# Minibinder mutations against an Enterococcus HTH domain protein

The site on this target, a DNA binding HTH domain-containing protein from Enterococcus, posed a problem of mixed chemistry. Its helices displayed valine, leucine and phenylalanine side chains among glutamates, lysines and neutral polar groups. A binder had to cover a surface where some groups readily gave up water and others did so only at a cost.

The target sequence, possibly one domain of the protein, was: MSCINATEIGGEIMPVDVERLDEIIEQRNTKQRVAELIGVNRSTFYRKLKGEGKGFSVEEAQKITAVVPLSGEEAVQIFFGSKVAKTLQKKHN

The starting design, a 93-residue minibinder, was: SEEALRRAIERELEERYERAVEEAKEELEGFPEEERVEAAEKIIEEKMEELFERSDELQKEGGVTSEAAVEAIIKKLERLIDSLLERIEDFVN

Here is the predicted structure of the unmutated complex.
Amino acid sequence: MSCINATEIGGEIMPVDVERLDEIIEQRNTKQRVAELIGVNRSTFYRKLKGEGKGFSVEEAQKITAVVPLSGEEAVQIFFGSKVAKTLQKKHN
Amino acid sequence: SEEALRRAIERELEERYERAVEEAKEELEGFPEEERVEAAEKIIEEKMEELFERSDELQKEGGVTSEAAVEAIIKKLERLIDSLLERIEDFVN
């Protein structure tokens, strides 16, 4: 089980809001420059932004937040919002 | 030393985390029980935002530059964020 909140947990798909992240990156920076600044392979980064693969680690989330930039609120909503909603909804299901 | 700085930052994050848990519980007690799960989603996200921002502030104020120290602090932050979610979910269930 992954301990990273911004990525897949326990084989269950926990989506990062990649559409919103992509949108904000294009408003404030570029995908190419963000990948370069955070030190990840461009094709891997582009795949993660399309929702492919394992998503983002907490370390990647913090680096992305710093360089785009994102506010803390945006980062939490993008990287952790799905996990929070899903966890809380277990009680009602 | 950098180790001492890292430990001080981790301790400060733990203290903020404990306050965040208590603040969230107090805020939730102001809601009718049937509304607490829905209110918890937003409250948890606000507390996560506070922890995420506090971690960034402490690293900048302390001048943390070592990759190893940053990684250790981020791992601590991840554990605190996960714990916060779990404790508040338990509280509303």

All structures and binding effects described here were predicted, and none were measured. Each trial was made from and compared with the best design so far, called the template.

## Trial 1: D82L

D82L was disfavored by the calculation. Asp82, on binder helix 3, had formed a salt bridge with target Lys83, which leucine could not supply. Losing that charge pair was a plausible cause, although the variant could not be placed on the target with confidence.

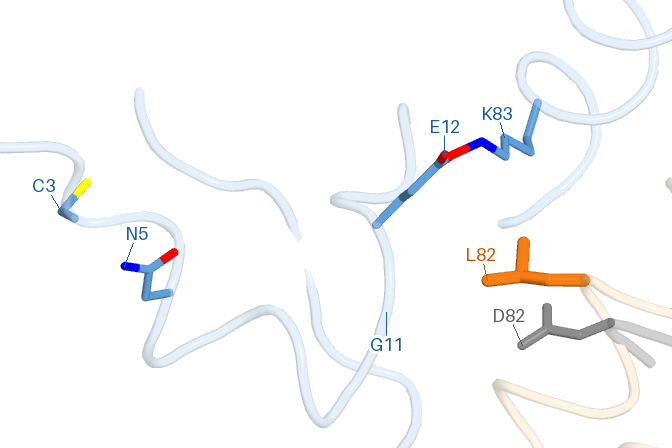
D82L, with the old side chain in gray, the new one in orange, and target residues including Asn5, Glu12 and Lys83 in blue. Throughout, dashed lines are the polar contacts of just the one model drawn; the description keeps to bonds found in a majority of the models.

## Trial 2: E78V+D82Q+N93E

By the model, E78V+D82Q+N93E was far less likely to bind. In the template, binder Glu78 lay against target Val58, binder Asp82 paired with target Lys83, and the binder's terminal Asn93 rested on target Lys91. Glutamine removed the charge at position 82, but with three changes and no reliable pose, the loss could not be assigned to one mutation.

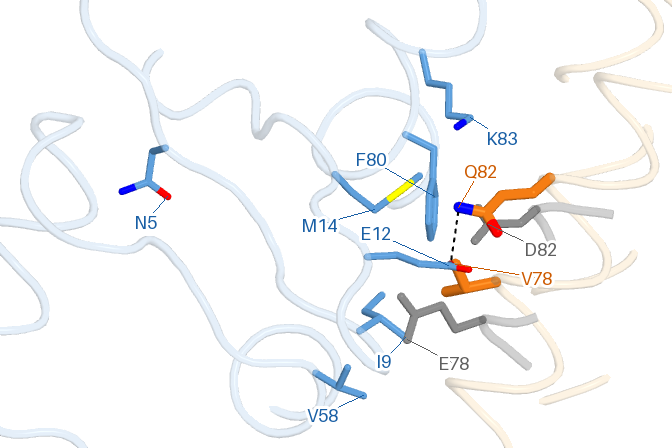
E78V and D82Q, with target residues including Val58, Phe80 and Lys83.

## Trial 3: F52N

The calculation disfavored F52N. From binder helix 2, Phe52 had reached target Gln62, Thr65, Ala75 and Phe80. The variant's placement was uncertain, but a small, polar asparagine probably could not fill the space the ring had occupied or shield its nonpolar neighbors from water.

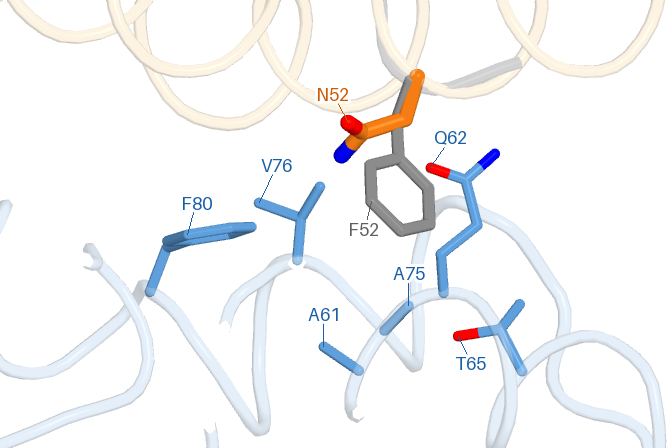
F52N laid onto the template's pose, with target residues including Gln62, Thr65, Ala75 and Phe80.

## Trial 4: S55M+E78A+L85M

S55M+E78A+L85M was strongly disfavored by the calculation. Binder Ser55 had only grazed target Gln62, while binder Glu78 met target Val58 and binder Leu85 sat against target Lys83, Val84 and Thr87. Shortening one side chain and exchanging branched leucine for flexible methionine may have loosened the fit of helix 3. No dependable complex emerged, and the three effects could not be separated.

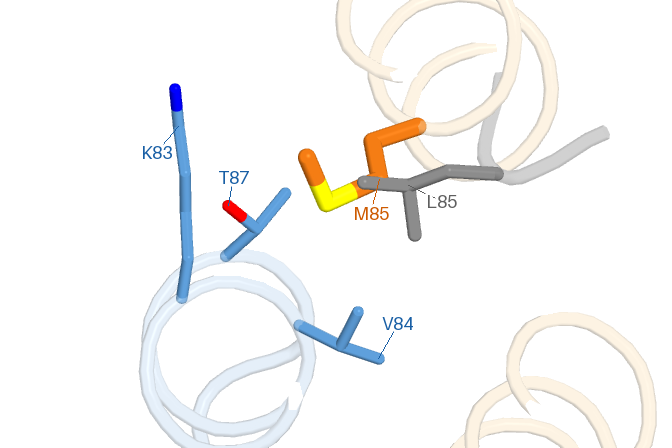
L85M, with target Lys83, Val84 and Thr87.

## Trial 5: L85P

L85P made binding far less likely, by the model, and left the pose unresolved. Proline lacks the backbone amide hydrogen used in helical hydrogen bonding. It therefore probably distorted binder helix 3, besides giving up leucine's fit against target Lys83, Val84 and Thr87.

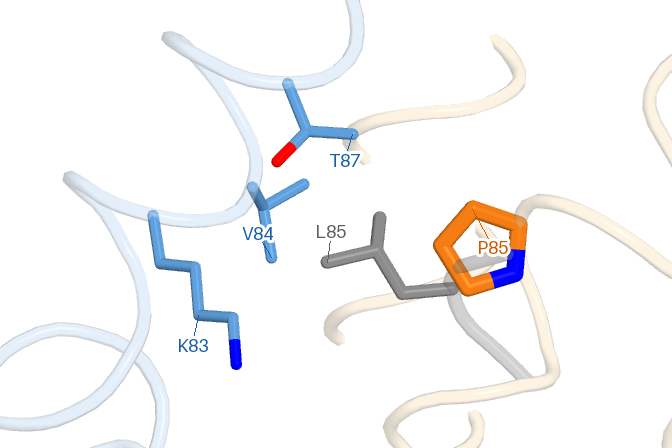
L85P laid onto the template's pose, with target Lys83, Val84 and Thr87.

## Trial 6: D82G

The model rated D82G less likely to bind. Glycine offered nothing to pair with target Lys83 and tends to destabilize helices, and no trustworthy pose was obtained. Since helix-friendly leucine had also lost ground here, the missing negative charge was the simplest shared explanation.

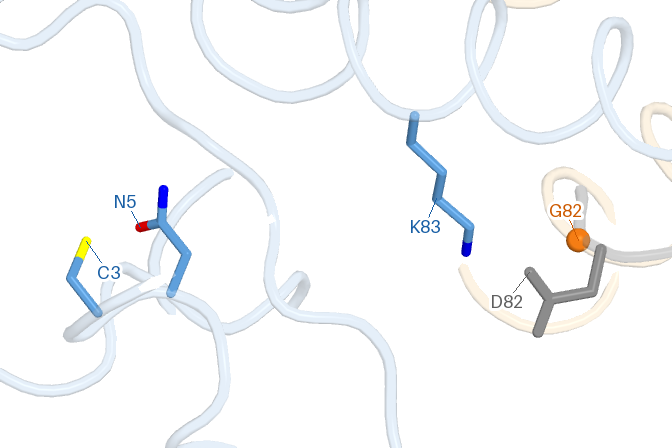
D82G, with target Cys3, Asn5 and Lys83.

## Trial 7: E53Y

The calculation was indifferent to E53Y. Glu53 on binder helix 2 had touched target Gly72, whereas tyrosine found no consistent partner. That contact apparently mattered little, and the starting design remained the template.

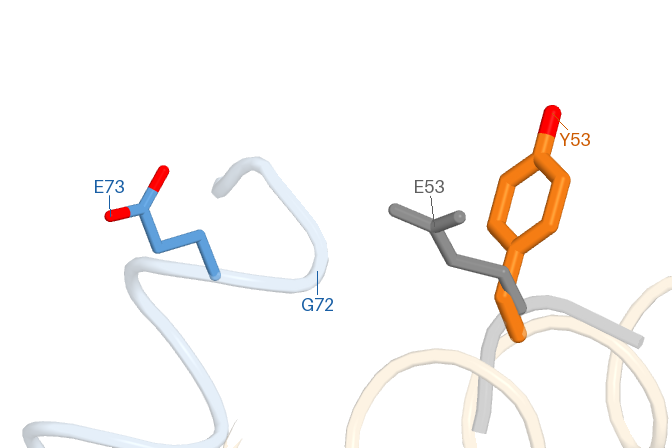
E53Y, with target Gly72 and Glu73.

## Trial 8: D56M

D56M was favored by the calculation. Asp56 on binder helix 2 had scarcely reached target Gln62, but methionine settled against both Gln62 and Thr65. Its longer, uncharged chain probably covered the carbon-bearing parts of these polar residues without the cost of stripping water from a carboxylate. The mutation was carried forward.

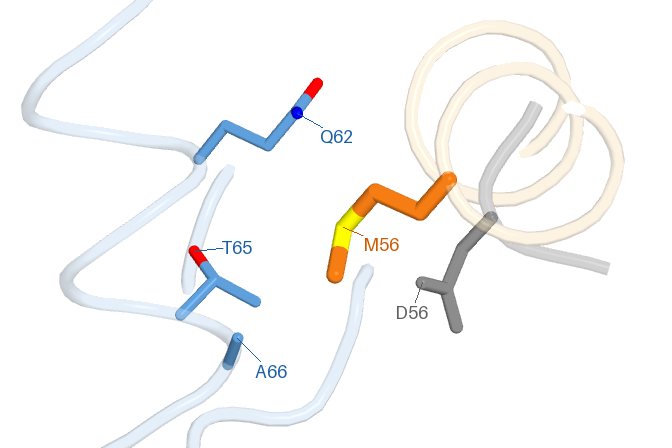
D56M, with target Gln62, Thr65 and Ala66.

## Trial 9: E45L

With E45L, the design was far more likely to bind, by the model. Glu45 on binder helix 2 had contacted target Val76, while leucine reached Val76, Phe80 and Val84. Replacing a charge with hydrocarbon beside this hydrophobic patch was the likely source of the gain.

Nearby, binder Glu49 gained a hydrogen bond to the backbone of target Glu73 and a contact with target Val76, which binder Met48 no longer touched. E45L joined D56M in the template.

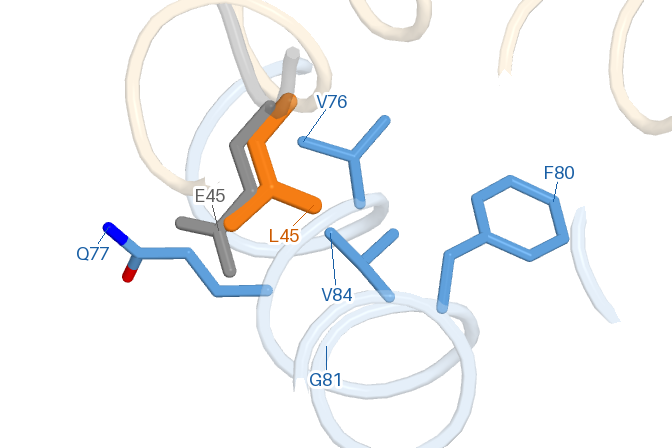
E45L, with target residues including Val76, Phe80 and Val84.

## Trial 10: E89A

E89A left the modelled likelihood of binding about the same. Glu89 on binder helix 3 had lain against target Thr87 and Leu88, and alanine met target Lys91 instead. The exchange appeared roughly even, so the template kept its glutamate.

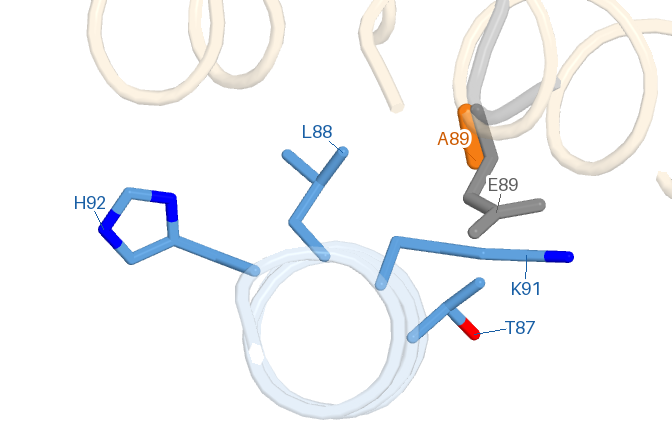
E89A, with target Thr87, Leu88, Lys91 and His92.

## Trial 11: A69L+I74L+E89A

The combination A69L+I74L+E89A was disfavored by the calculation. Binder position 69 had no stable target contact before or after, and Ala89 again met target Lys91. At binder position 74, leucine kept target Glu59 but traded Val58 for Gln62. Binder Phe52 also lost its contact with target Phe80.

Because E89A alone had been neutral, suspicion fell on the other two mutations. Altered branching at position 74 could have disturbed the hydrophobic fit, but that change was not isolated.

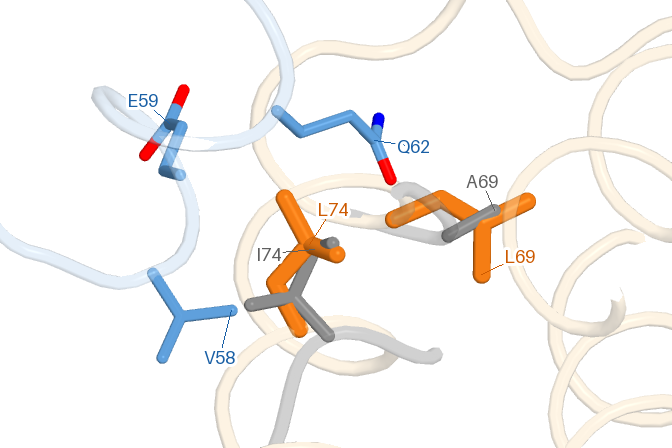
I74L and A69L, with target Val58, Glu59 and Gln62.

## Trial 12: M56D

The calculation strongly disfavored M56D, a return to the starting residue. Methionine's packing against target Gln62 and Thr65 shrank to a glancing contact with Gln62, and binder Gln59 lost its hydrogen bond to that same residue. A new contact between binder Glu41 and target Val84 evidently did not compensate. Together with trial 8, this suggested that binder Met56 both covered the surface and supported a neighboring polar interaction.

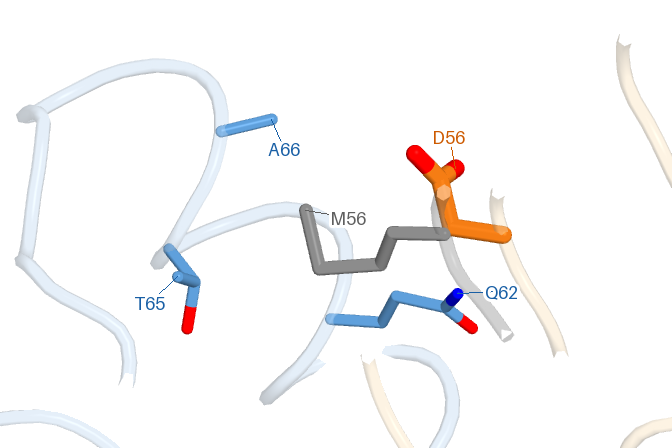
M56D, with target Gln62, Thr65 and Ala66.

## Trial 13: E71K

E71K was neither favored nor disfavored by the calculation. Glu71 on binder helix 3 had lacked a regular partner, and lysine formed a salt bridge with target Glu59. Charge pairs often yield little when water competes for both partners, which may have applied here. The template was unchanged.

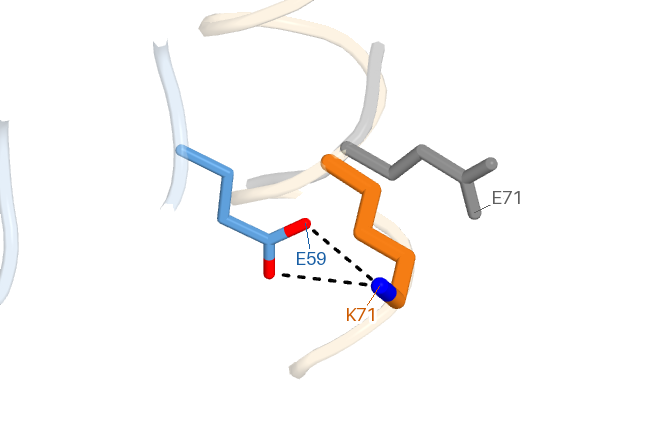
E71K, with target Glu59.

## Trial 14: E53V+E71K+E89A

By the model, E53V+E71K+E89A was more likely to bind. In this template, binder Glu53 had rested on target Gly72 and hydrogen bonded to its backbone, whereas valine only brushed it. Binder Lys71 paired with target Glu59, binder Ala89 met target Lys91, and the backbone of binder Phe52 gained a hydrogen bond to target Gln62.

E71K and E89A had each been neutral alone, and E53V was not tried separately. The gain could thus have come from the valine or from small effects adding up. All three mutations entered the template.

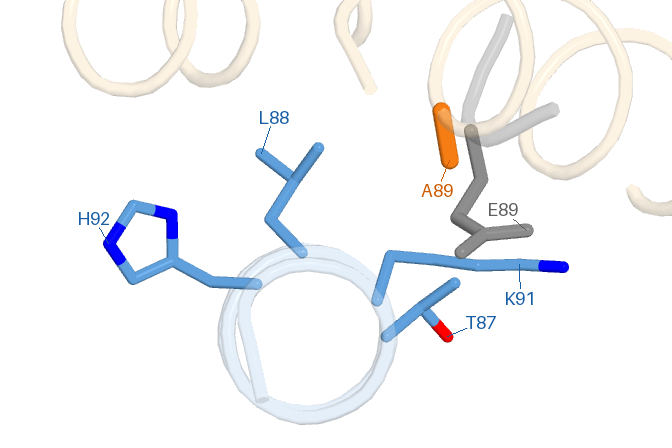
E89A, shown with target Thr87, Leu88, Lys91 and His92.

## Trial 15: L85Y

L85Y lowered the likelihood of binding in the model. Tyrosine contacted and hydrogen bonded to target Thr87, but gave up leucine's contacts with target Lys83 and Val84. The salt bridge from binder Asp90 to target Lys91 also disappeared. The bulky ring seemingly fitted less well than an aliphatic group, despite its new hydrogen bond.

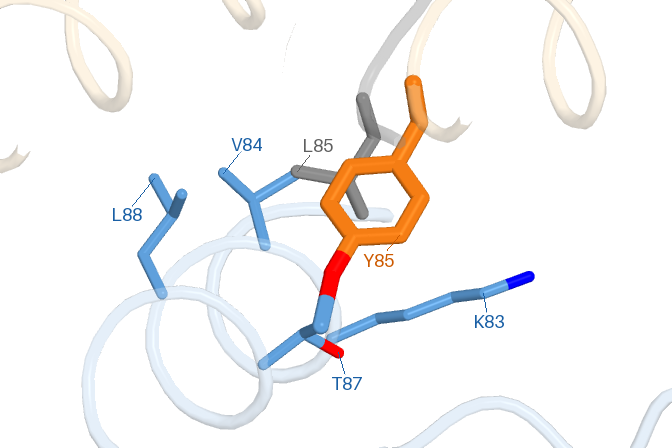
L85Y, with target Lys83, Val84, Thr87 and Leu88.

## Trial 16: E41Q+K71E+E86Q

E41Q+K71E+E86Q was about as likely to bind as the template, by the model. Gln41 on binder helix 2 kept the contact with target Leu88 and added Ala85. Binder positions 71 and 86 lost their salt bridges to target Glu59 and Lys91, respectively. Those pairs appeared dispensable, unless the change at position 41 masked their loss. None of these mutations was kept.

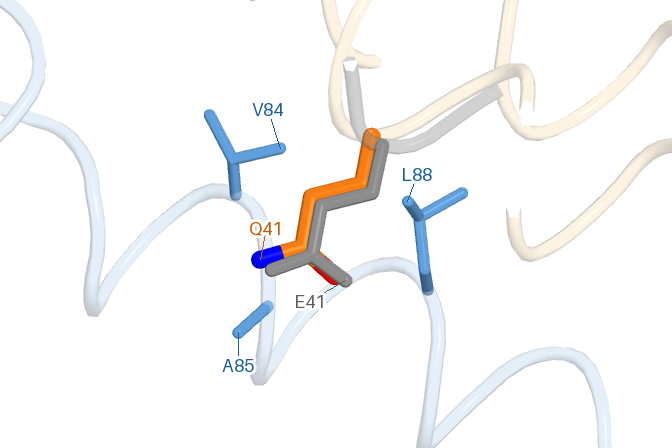
E41Q, with target Val84, Ala85 and Leu88.

## Trial 17: E78K

The charge reversal E78K made no appreciable difference to the calculation and was not adopted. Lysine on binder helix 3 lay against target Val58 just as glutamate had. The contact probably depended on the methylene groups common to both side chains, with little role for the charged tip.

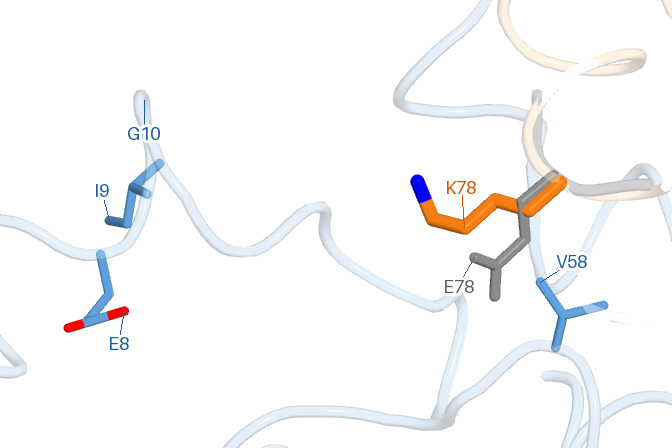
E78K, with target Glu8, Ile9, Gly10 and Val58.

## Trial 18: L85V

The model put L85V about level with the template. The shorter valine no longer reached target Lys83 but retained Val84 and Thr87. Set beside tyrosine and proline, this suggested that binder position 85 needed an aliphatic group able to meet target Val84 from an intact helix. Leucine stayed in the template.

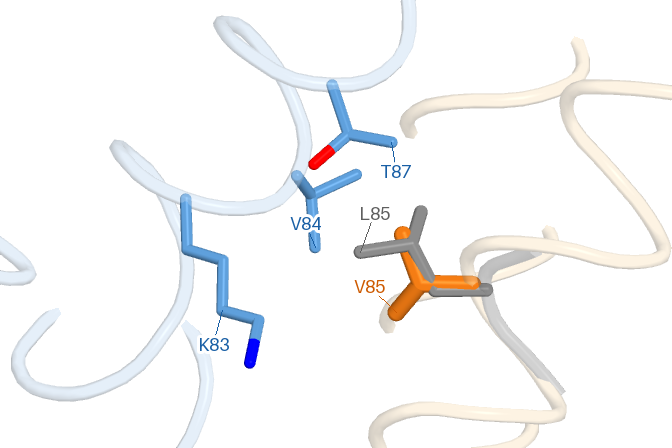
L85V, with target Lys83, Val84 and Thr87.

## Trial 19: V70S+I74F+I81L

V70S+I74F+I81L was disfavored by the calculation. On binder helix 3, Val70 had rested on target Glu59, while serine only skimmed target Gln62. Binder Phe74 kept target Val58, lost Glu59 and added Ala61, Gln62 and Phe80. Binder Leu81 reached target Val84 as well as Phe80.

The binder also shifted. Its Val37, Met48 and Glu49 gained interactions with target Leu88, Val76 and Gln77, respectively, while its Glu41, Leu45 and Met48 parted from target Leu88, Val76 and Phe80. The new side chains may have pushed helix 2 out of its preferred fit, although no single mutation could be blamed.

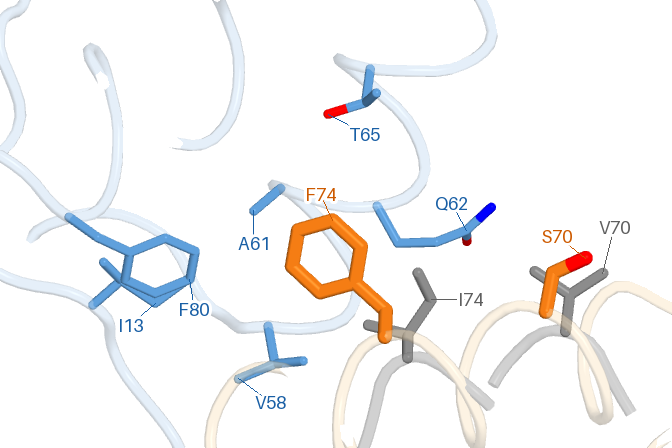
I74F and V70S, with the old binder laid onto the new pose and target residues including Val58, Ala61, Gln62 and Phe80.

## The final design

The best design was the template from trial 14, carrying E45L+E53V+D56M+E71K+E89A. By the model, it was far more likely to bind than the starting design, and its interface was predicted with confidence.

Its sequence was: SEEALRRAIERELEERYERAVEEAKEELEGFPEEERVEAAEKIILEKMEELFVRSMELQKEGGVTSEAAVKAIIKKLERLIDSLLERIADFVN

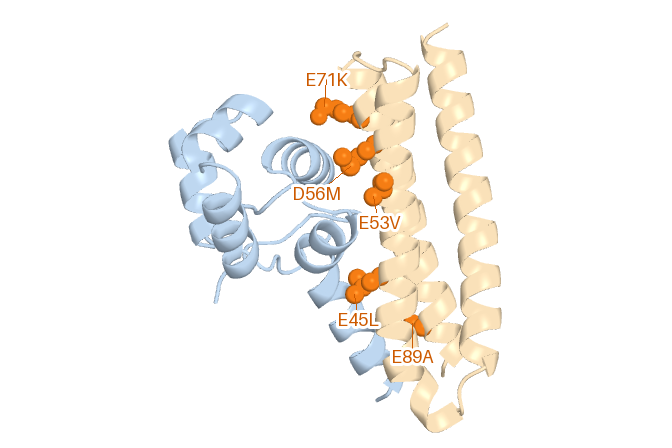
The final complex, with the target in pale blue, the binder in pale orange, and side chains that differed from the start as orange spheres.

## What the predictions favored

The predictions favored a largely nonpolar face on binder helix 2. Its best-supported features were leucine at position 45 against target Val76 and Val84, phenylalanine at 52 between target Gln62, Thr65 and Phe80, and methionine at 56 over target Gln62 and Thr65. The charged or small polar alternatives at these positions all fared worse.

On binder helix 3, the calculation preferred aspartate at 82, opposite target Lys83, and leucine or valine at 85, against target Val84 and Thr87. Keeping isoleucines at 74 and 81 looked prudent, although that evidence came only from combined mutations. Binder position 78 accepted a long side chain of either charge, and salt bridges from 71 and 86 appeared optional.

The changes to avoid, by the model, were acidic residues at binder positions 45 and 56, a small polar residue at 52, loss of the acid at 82, and proline or tyrosine at 85. Added contacts brought no predicted benefit when the existing hydrophobic fit was sacrificed to make them.